The target was the bacterial RNA-binding protein Hfq: MAEKFNLQDRFLNLLRVNRIEVKIYLEGGFQTKGMVKSFDNFTVLLEDGQEQTLVYKHAIKMMVPQKYVKLTNTSGKKED

The starting design was an antibody Fv: VH: QVQLQESGPGLVKPSETLSLTCTVSGFSISGQDWHWVRQAPGKGLEWLGVIQYNRRTTYNTPFTSRLTISVDTSKNQFSLKLSSVTAADTAVYYCARRFAWYFDHWGQGTLVTVSS VL: EIVLTQSPDFQSVTPKEKVTITCRASQSVNYNLHWYQQKPDQSPKLLIKHISILQSGIPSRFSGSGSGTDFTLTINSLEAEDAATYYCQQYDNDIITFGQGTKLEIK

A model of the two together, with the target as the first chain:
Amino acid sequence: MAEKFNLQDRFLNLLRVNRIEVKIYLEGGFQTKGMVKSFDNFTVLLEDGQEQTLVYKHAIKMMVPQKYVKLTNTSGKKED
Amino acid sequence: QVQLQESGPGLVKPSETLSLTCTVSGFSISGQDWHWVRQAPGKGLEWLGVIQYNRRTTYNTPFTSRLTISVDTSKNQFSLKLSSVTAADTAVYYCARRFAWYFDHWGQGTLVTVSS
Amino acid sequence: EIVLTQSPDFQSVTPKEKVTITCRASQSVNYNLHWYQQKPDQSPKLLIKHISILQSGIPSRFSGSGSGTDFTLTINSLEAEDAATYYCQQYDNDIITFGQGTKLEIK
């Protein structure tokens, strides 16, 4: 298990740079979706057409990408 | 476990409005994506439209002027209204839930016949 | 709009045979190509999601493959209960599209 790097942020960045739409399931059975435009340590900014949603990372139960996310572009950089 | 059940009149006269309800049990209707799909006798599946978790609706192009999909959270139901029906609207109508990008639960379907 | 075209429309098959059904998309479909089985007088049932991932409870004789515009559903040793109509489905930009269906009948 690769516990020494932030898998969530790496996944989010791959979604962002590859323009992969993501469905996000939240605590309480709610959901949202969109393109990842930006994120920081606490939040993820999604866009879906003209709609923006700022999602708090602590509320995320899972993320289901529209396209397979390959984690093979981690040469030498673990944190980001 | 999520279960879906369609209900409504089995016979509708031409030019009238077809009205169906899908009752959802085992899960709250709020925050989910709910679809209608139909199937004319002997034909394939035809997607009609969706009401999404944020209440945004998207309808298949041939239906944009006739179709309304709505949610009633107090009854845990969502519904379809299709106006100005003709014999071409005779079909089995299914309600379905989309998980992510595919349908993981389907109702049993209800046949609606459009006839004088 | 993405059009999904299945082949064949109809096939009469013998038990134990290998069966192949194709789905061709009018433009490249990413990971979002899924397969459903509909037995006579029943609602559709999810069979394969994301091209090749079997839904829980689906027998291993079913498999899916493909990429780009060309996708295949395979039944490696057909059983009598597999007589059904099979549909591919894609999602793009809030729009759902189904293939026209492939009906399998047991000889």

The site combined a strand surface of Hfq, including Lys23, Tyr25, Gln31, Lys33 and Met62, with the loop from Gln66 to Tyr68. The antibody's heavy chain (HC) covered most of the strand surface, while its light chain (LC) reached the loop. Antibody residues are marked HC or LC, and numbering is sequential along each chain. All structures were predicted, and each outcome came from comparing computed interfaces, with nothing measured experimentally. Every mutant was compared with the working design, the best one up to that point.

LC Tyr91 to His was predicted to be strongly deleterious. The tyrosine, in CDR-L3, had only grazed Hfq Glu21, Lys33 and Gln66, yet the mutant could not be placed reliably on the target. Such slight contacts did not explain so large a loss.

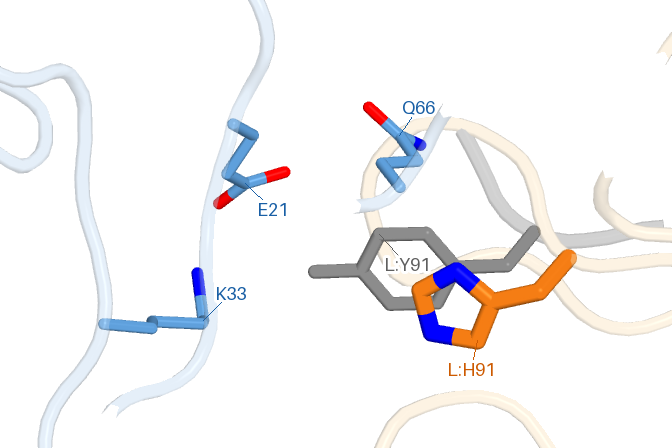
LC Tyr91 to His beside Hfq Glu21, Lys33 and Gln66, with the old side chain gray, the new one orange and target residues blue. Only one of the repeated predictions is pictured each time, with dashes for its possible hydrogen bonds; the description keeps to bonds found in a majority of the models.

With HC Trp101 to Gln, computed binding went down sharply. This CDR-H3 tryptophan had rested against Hfq Glu21, Val22, Lys23, Pro65 and Gln66 and hydrogen-bonded to the Pro65 backbone. The mutant's binding mode was uncertain. Glutamine can donate a hydrogen bond, but probably could not replace the broad face of the ring.

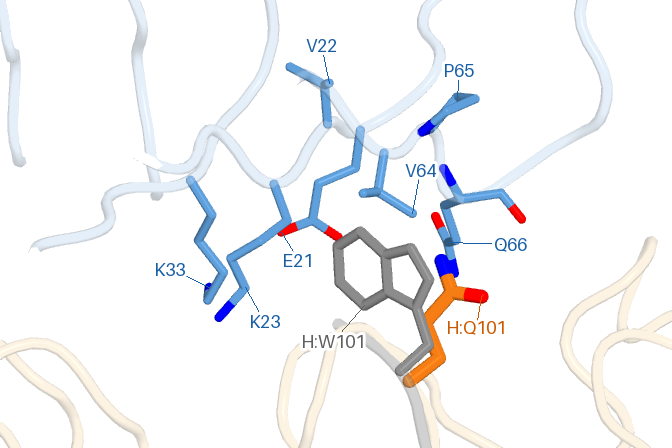
HC Trp101 to Gln, laid onto the earlier pose, with Hfq Glu21, Lys23, Pro65 and Gln66.

HC Tyr53 to Met lowered computed binding greatly. In CDR-H2, the tyrosine had lain along Hfq Gln31, Thr32 and Lys33, hydrogen-bonding to Thr32 and the Lys33 backbone. No dependable complex emerged with methionine, whose flexible side chain offers neither a flat ring nor a hydroxyl to this strand.

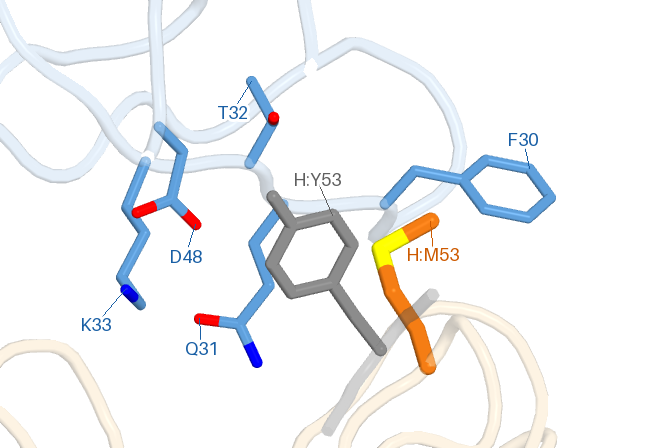
HC Tyr53 to Met, with Hfq Gln31, Thr32 and Lys33.

HC Arg56 to Lys was predicted to be neutral and was not kept. The CDR-H2 arginine had formed salt bridges with Hfq Asp48 and Glu51, which lysine scarcely reached. Arginine had also sat near the positive charge of Hfq Lys33, so its net contribution may have been small.

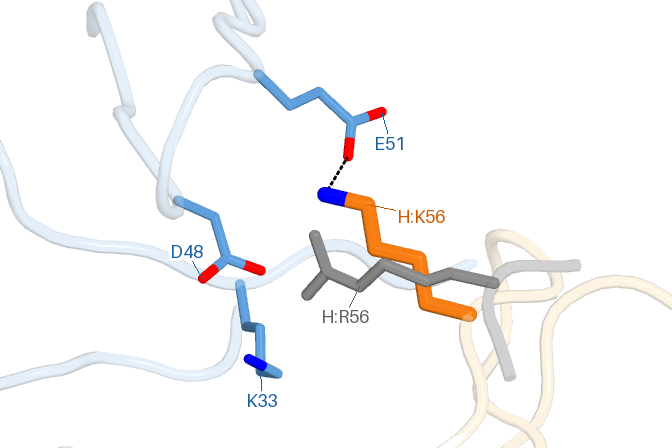
HC Arg56 to Lys, with Hfq Lys33, Asp48 and Glu51.

For HC Trp101 to Thr, the prediction was strongly deleterious. No reliable arrangement was found, and the short, branched threonine was probably unable to span the space between Hfq Lys23 and Pro65 as the indole had.

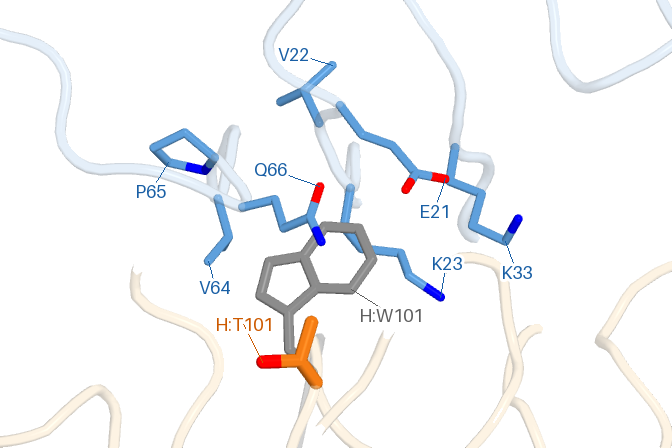
HC Trp101 to Thr, laid onto the earlier pose, with Hfq Lys23, Pro65 and Gln66.

HC Trp101 to Met sent computed binding far down. Methionine is sizeable and nonpolar, but the model no longer settled on a complex. Hydrophobicity alone seemed insufficient to replace the ring's packing and its bond to the Hfq Pro65 backbone.

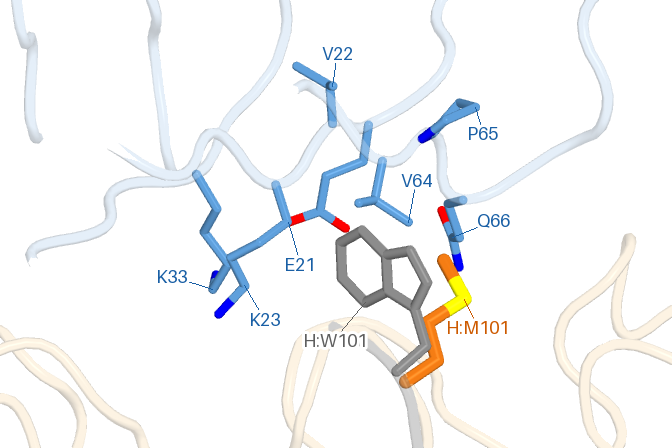
HC Trp101 to Met, laid onto the earlier pose, with Hfq Val22, Lys23 and Pro65.

HC Asp33 to Lys was predicted to be severely deleterious. The CDR-H1 aspartate had made a salt bridge with Hfq Lys23, and reversing its charge left the antibody's position in doubt. An attraction had probably become a repulsion.

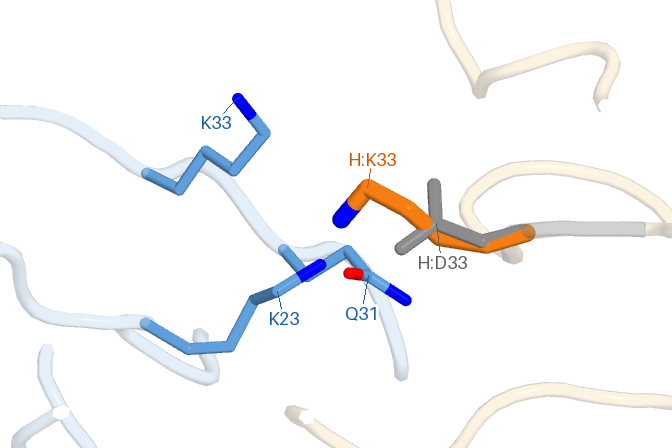
HC Asp33 to Lys, laid onto the earlier pose, with Hfq Lys23, Gln31 and Lys33.

After HC Trp101 to Ser, computed binding fell steeply. The mutant gave no trustworthy structure of the complex, but serine would be expected to leave most of the ring's footprint on Hfq uncovered. The starting sequence remained the working design.

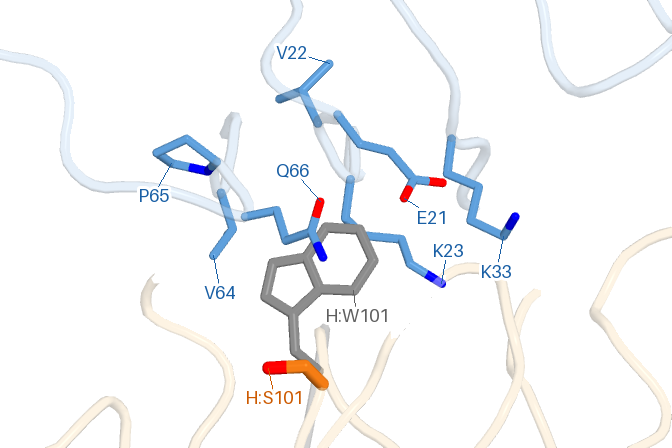
HC Trp101 to Ser, laid onto the earlier pose, with Hfq Glu21, Lys23 and Pro65.

LC Asn30 to Ser and LC Ile53 to Thr, made together, were predicted to be beneficial, and both entered the working design. In CDR-L1, the asparagine had only brushed Hfq Lys67, whereas serine packed against it, and neighbouring LC Tyr31 gained a hydrogen bond to the Hfq Pro65 backbone. LC position 53, in CDR-L2, had no consistent target contact before or after. The smaller serine may have let CDR-L1 settle closer, but neither mutation was tested alone, so the gain belonged to the pair.

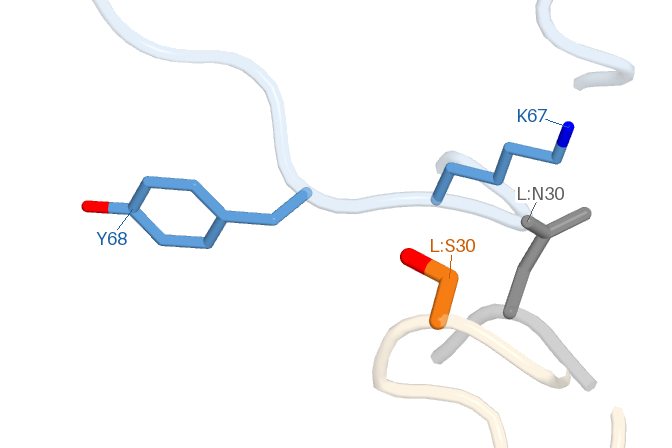
LC Asn30 to Ser, with Hfq Lys67 and Tyr68.

LC Ser30 to Lys took computed binding far below that of the new working design. Serine had sat against Hfq Lys67, and the mutant had no well-defined placement. A long, positive side chain there plausibly brought both crowding and repulsion.

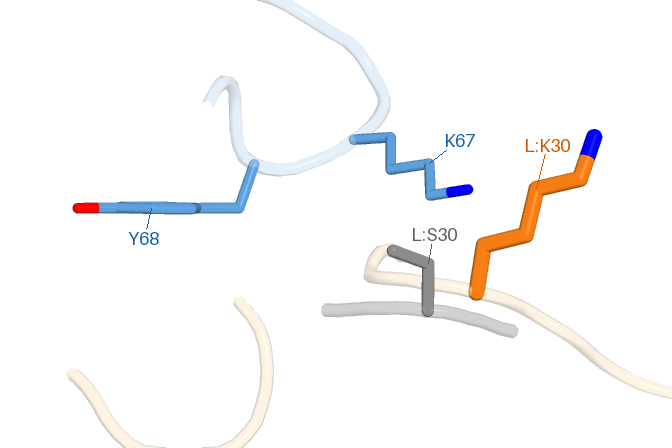
LC Ser30 to Lys, with Hfq Lys67 and Tyr68.

HC Arg56 to Lys, repeated in this background, left computed binding about the same and was not adopted. Arginine had paired with Hfq Glu51, while lysine made no lasting contact, which again suggested that this salt bridge contributed little.

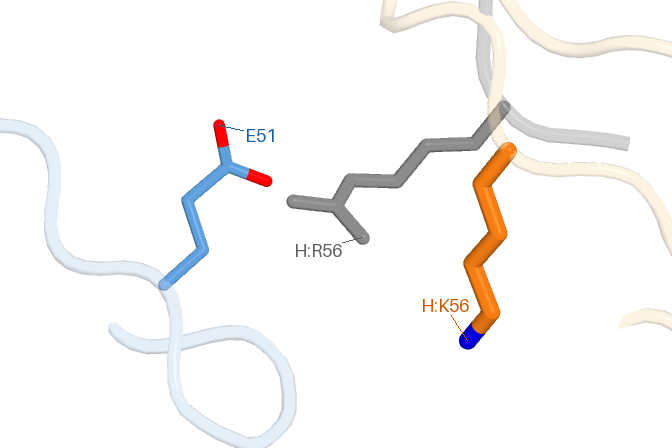
HC Arg56 to Lys, with Hfq Glu51.

LC Asn32 to His was strongly deleterious in the prediction. This CDR-L1 asparagine had made only a glancing contact with Hfq Gln66, yet histidine yielded no convincing complex. The bulkier ring may have lacked room, although the contacts alone did not account for the result.

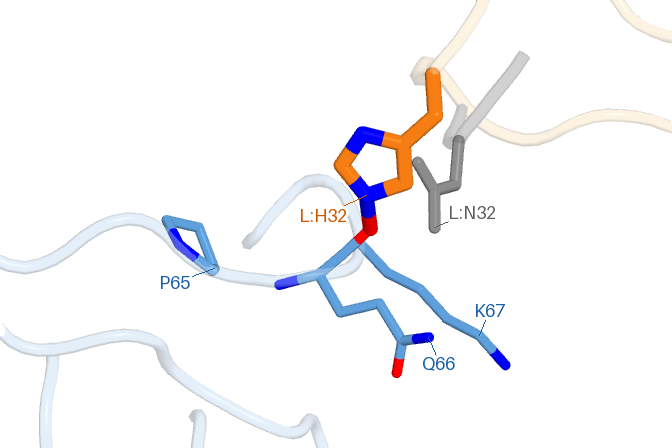
LC Asn32 to His, with Hfq Pro65, Gln66 and Lys67.

When HC Trp101 to Gln was tried in the current working design, computed binding went down heavily. Tryptophan had still bridged the Hfq segments around Lys23 and Pro65, and glutamine again left the binding mode unresolved. The LC mutations had apparently not made the ring dispensable.

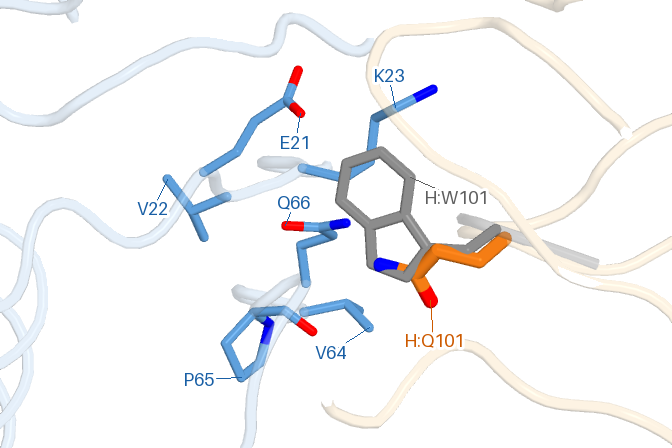
HC Trp101 to Gln, laid onto the earlier pose, with Hfq Lys23, Val64 and Pro65.

HC Trp101 to Ala was predicted to be highly deleterious. A methyl group could supply neither the indole's packing nor its hydrogen bond to the Hfq backbone, a likely reason why the mutant could not be positioned with any certainty.

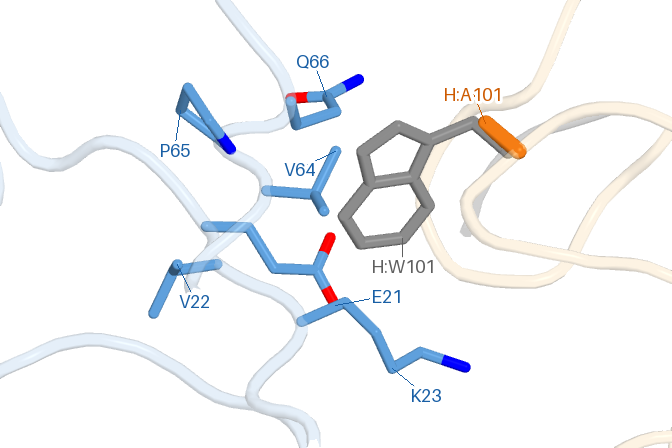
HC Trp101 to Ala, laid onto the earlier pose, with Hfq Val22, Lys23 and Pro65.

With HC Trp101 to Tyr, computed binding went up, and the mutation was carried forward. Tyrosine packed against Hfq Val64, Pro65 and Gln66, giving up the contacts with Glu21 through Lys23, and hydrogen-bonded to the backbone of Val64 and Gln66 instead of Pro65. Nearby, LC Asn32 gained a hydrogen bond to the Hfq Gln66 backbone and LC Asn93 to its side chain, while LC Asp94 no longer lay near the like charge of Hfq Glu21. Hydrogen bonds from HC Tyr53 to Hfq Thr32 and from the LC Tyr91 backbone to Hfq Gln66 were lost. Since glutamine, threonine, methionine, serine and alanine had all fared badly, the position appeared to need an aromatic ring, with tyrosine perhaps better matched to the adjacent target backbone.

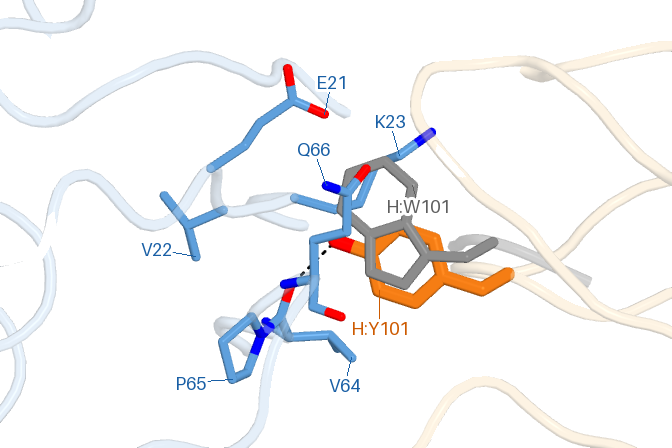
HC Trp101 to Tyr, with Hfq Lys23, Val64, Pro65 and Gln66.

LC Tyr31 to Val caused a large drop in computed binding. The tyrosine had stretched along Hfq Pro65, Gln66, Lys67 and Tyr68 and hydrogen-bonded to the Pro65 backbone. Valine, which produced no credible complex, has no hydroxyl and was probably too short to cover this stretch.

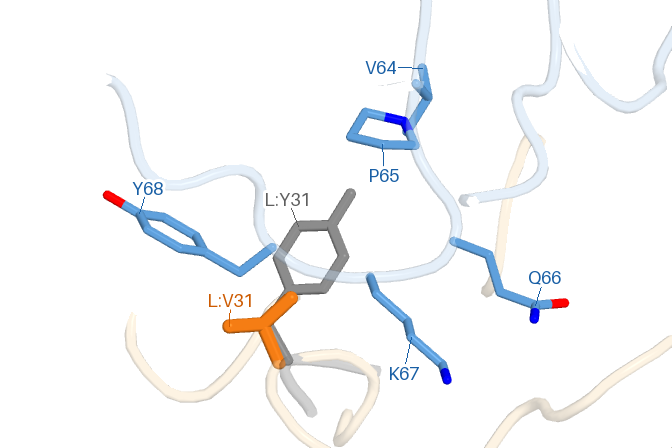
LC Tyr31 to Val, laid onto the earlier pose, with Hfq Pro65, Gln66, Lys67 and Tyr68.

HC Arg98 to Glu was predicted to be beneficial and was retained. The CDR-H3 arginine had held a positive charge close to Hfq Lys23, whereas glutamate formed a salt bridge with it. Exchanging repulsion for attraction was the likeliest cause, mirroring the result at HC Asp33. Elsewhere, HC Asp33 gained a hydrogen bond to Hfq Gln31, and the HC Gly31 backbone switched its bond from that glutamine's side chain to its backbone. LC Asp92 also formed a salt bridge with Hfq Lys67, and HC Arg56 was no longer close to Hfq Lys33.

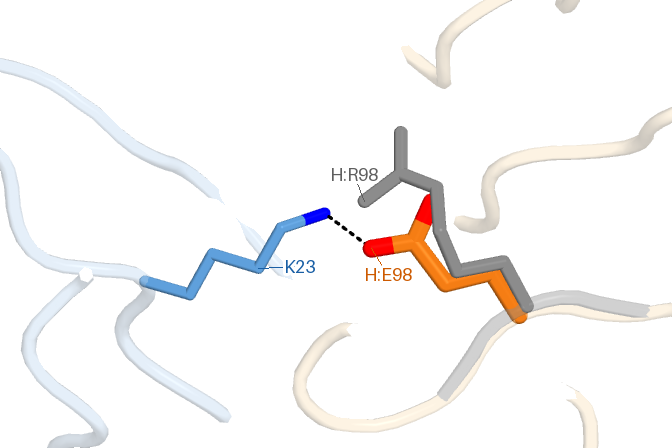
HC Arg98 to Glu, with Hfq Lys23.

The best design overall combined HC Arg98 to Glu, HC Trp101 to Tyr, LC Asn30 to Ser and LC Ile53 to Thr. Its interface was modelled with confidence, and its predicted binding was far better than that of the start. Its sequence was: VH: QVQLQESGPGLVKPSETLSLTCTVSGFSISGQDWHWVRQAPGKGLEWLGVIQYNRRTTYNTPFTSRLTISVDTSKNQFSLKLSSVTAADTAVYYCAREFAYYFDHWGQGTLVTVSS VL: EIVLTQSPDFQSVTPKEKVTITCRASQSVSYNLHWYQQKPDQSPKLLIKHISTLQSGIPSRFSGSGSGTDFTLTINSLEAEDAATYYCQQYDNDIITFGQGTKLEIK

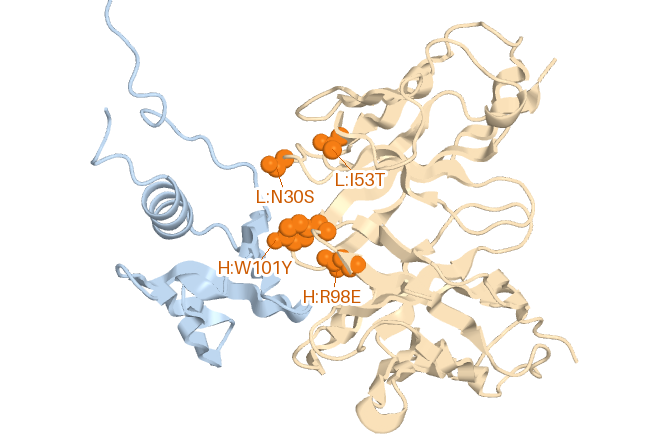
The whole final complex, with Hfq pale blue, the antibody pale orange and side chains that differ from the start as orange spheres.

Against this face of Hfq, the predictions favored aromatic packing supported by acidic side chains. HC position 101 called for a ring against Hfq Val64 through Gln66, with tyrosine preferred to tryptophan. Tyrosine also suited HC position 53, along the Hfq Gln31 strand, and LC position 31, along the loop, in each case combining packing with a hydrogen bond to the target backbone. HC Phe99 covered Hfq Tyr25 and Met62, although its importance was not tested. Hfq Lys23 was best met by HC Asp33 and HC Glu98 together, while LC Asp92 and LC Asp94 paired with Hfq Lys67 and Lys33, respectively. A small serine at LC position 30 was favored in combination with LC Thr53, and HC position 56 accepted either arginine or lysine. The predictions argued against positive charge facing Hfq Lys23 or Lys67, nonaromatic replacements at HC positions 53 and 101 or LC position 31, and histidine at LC positions 32 and 91, however slight the contacts there had appeared.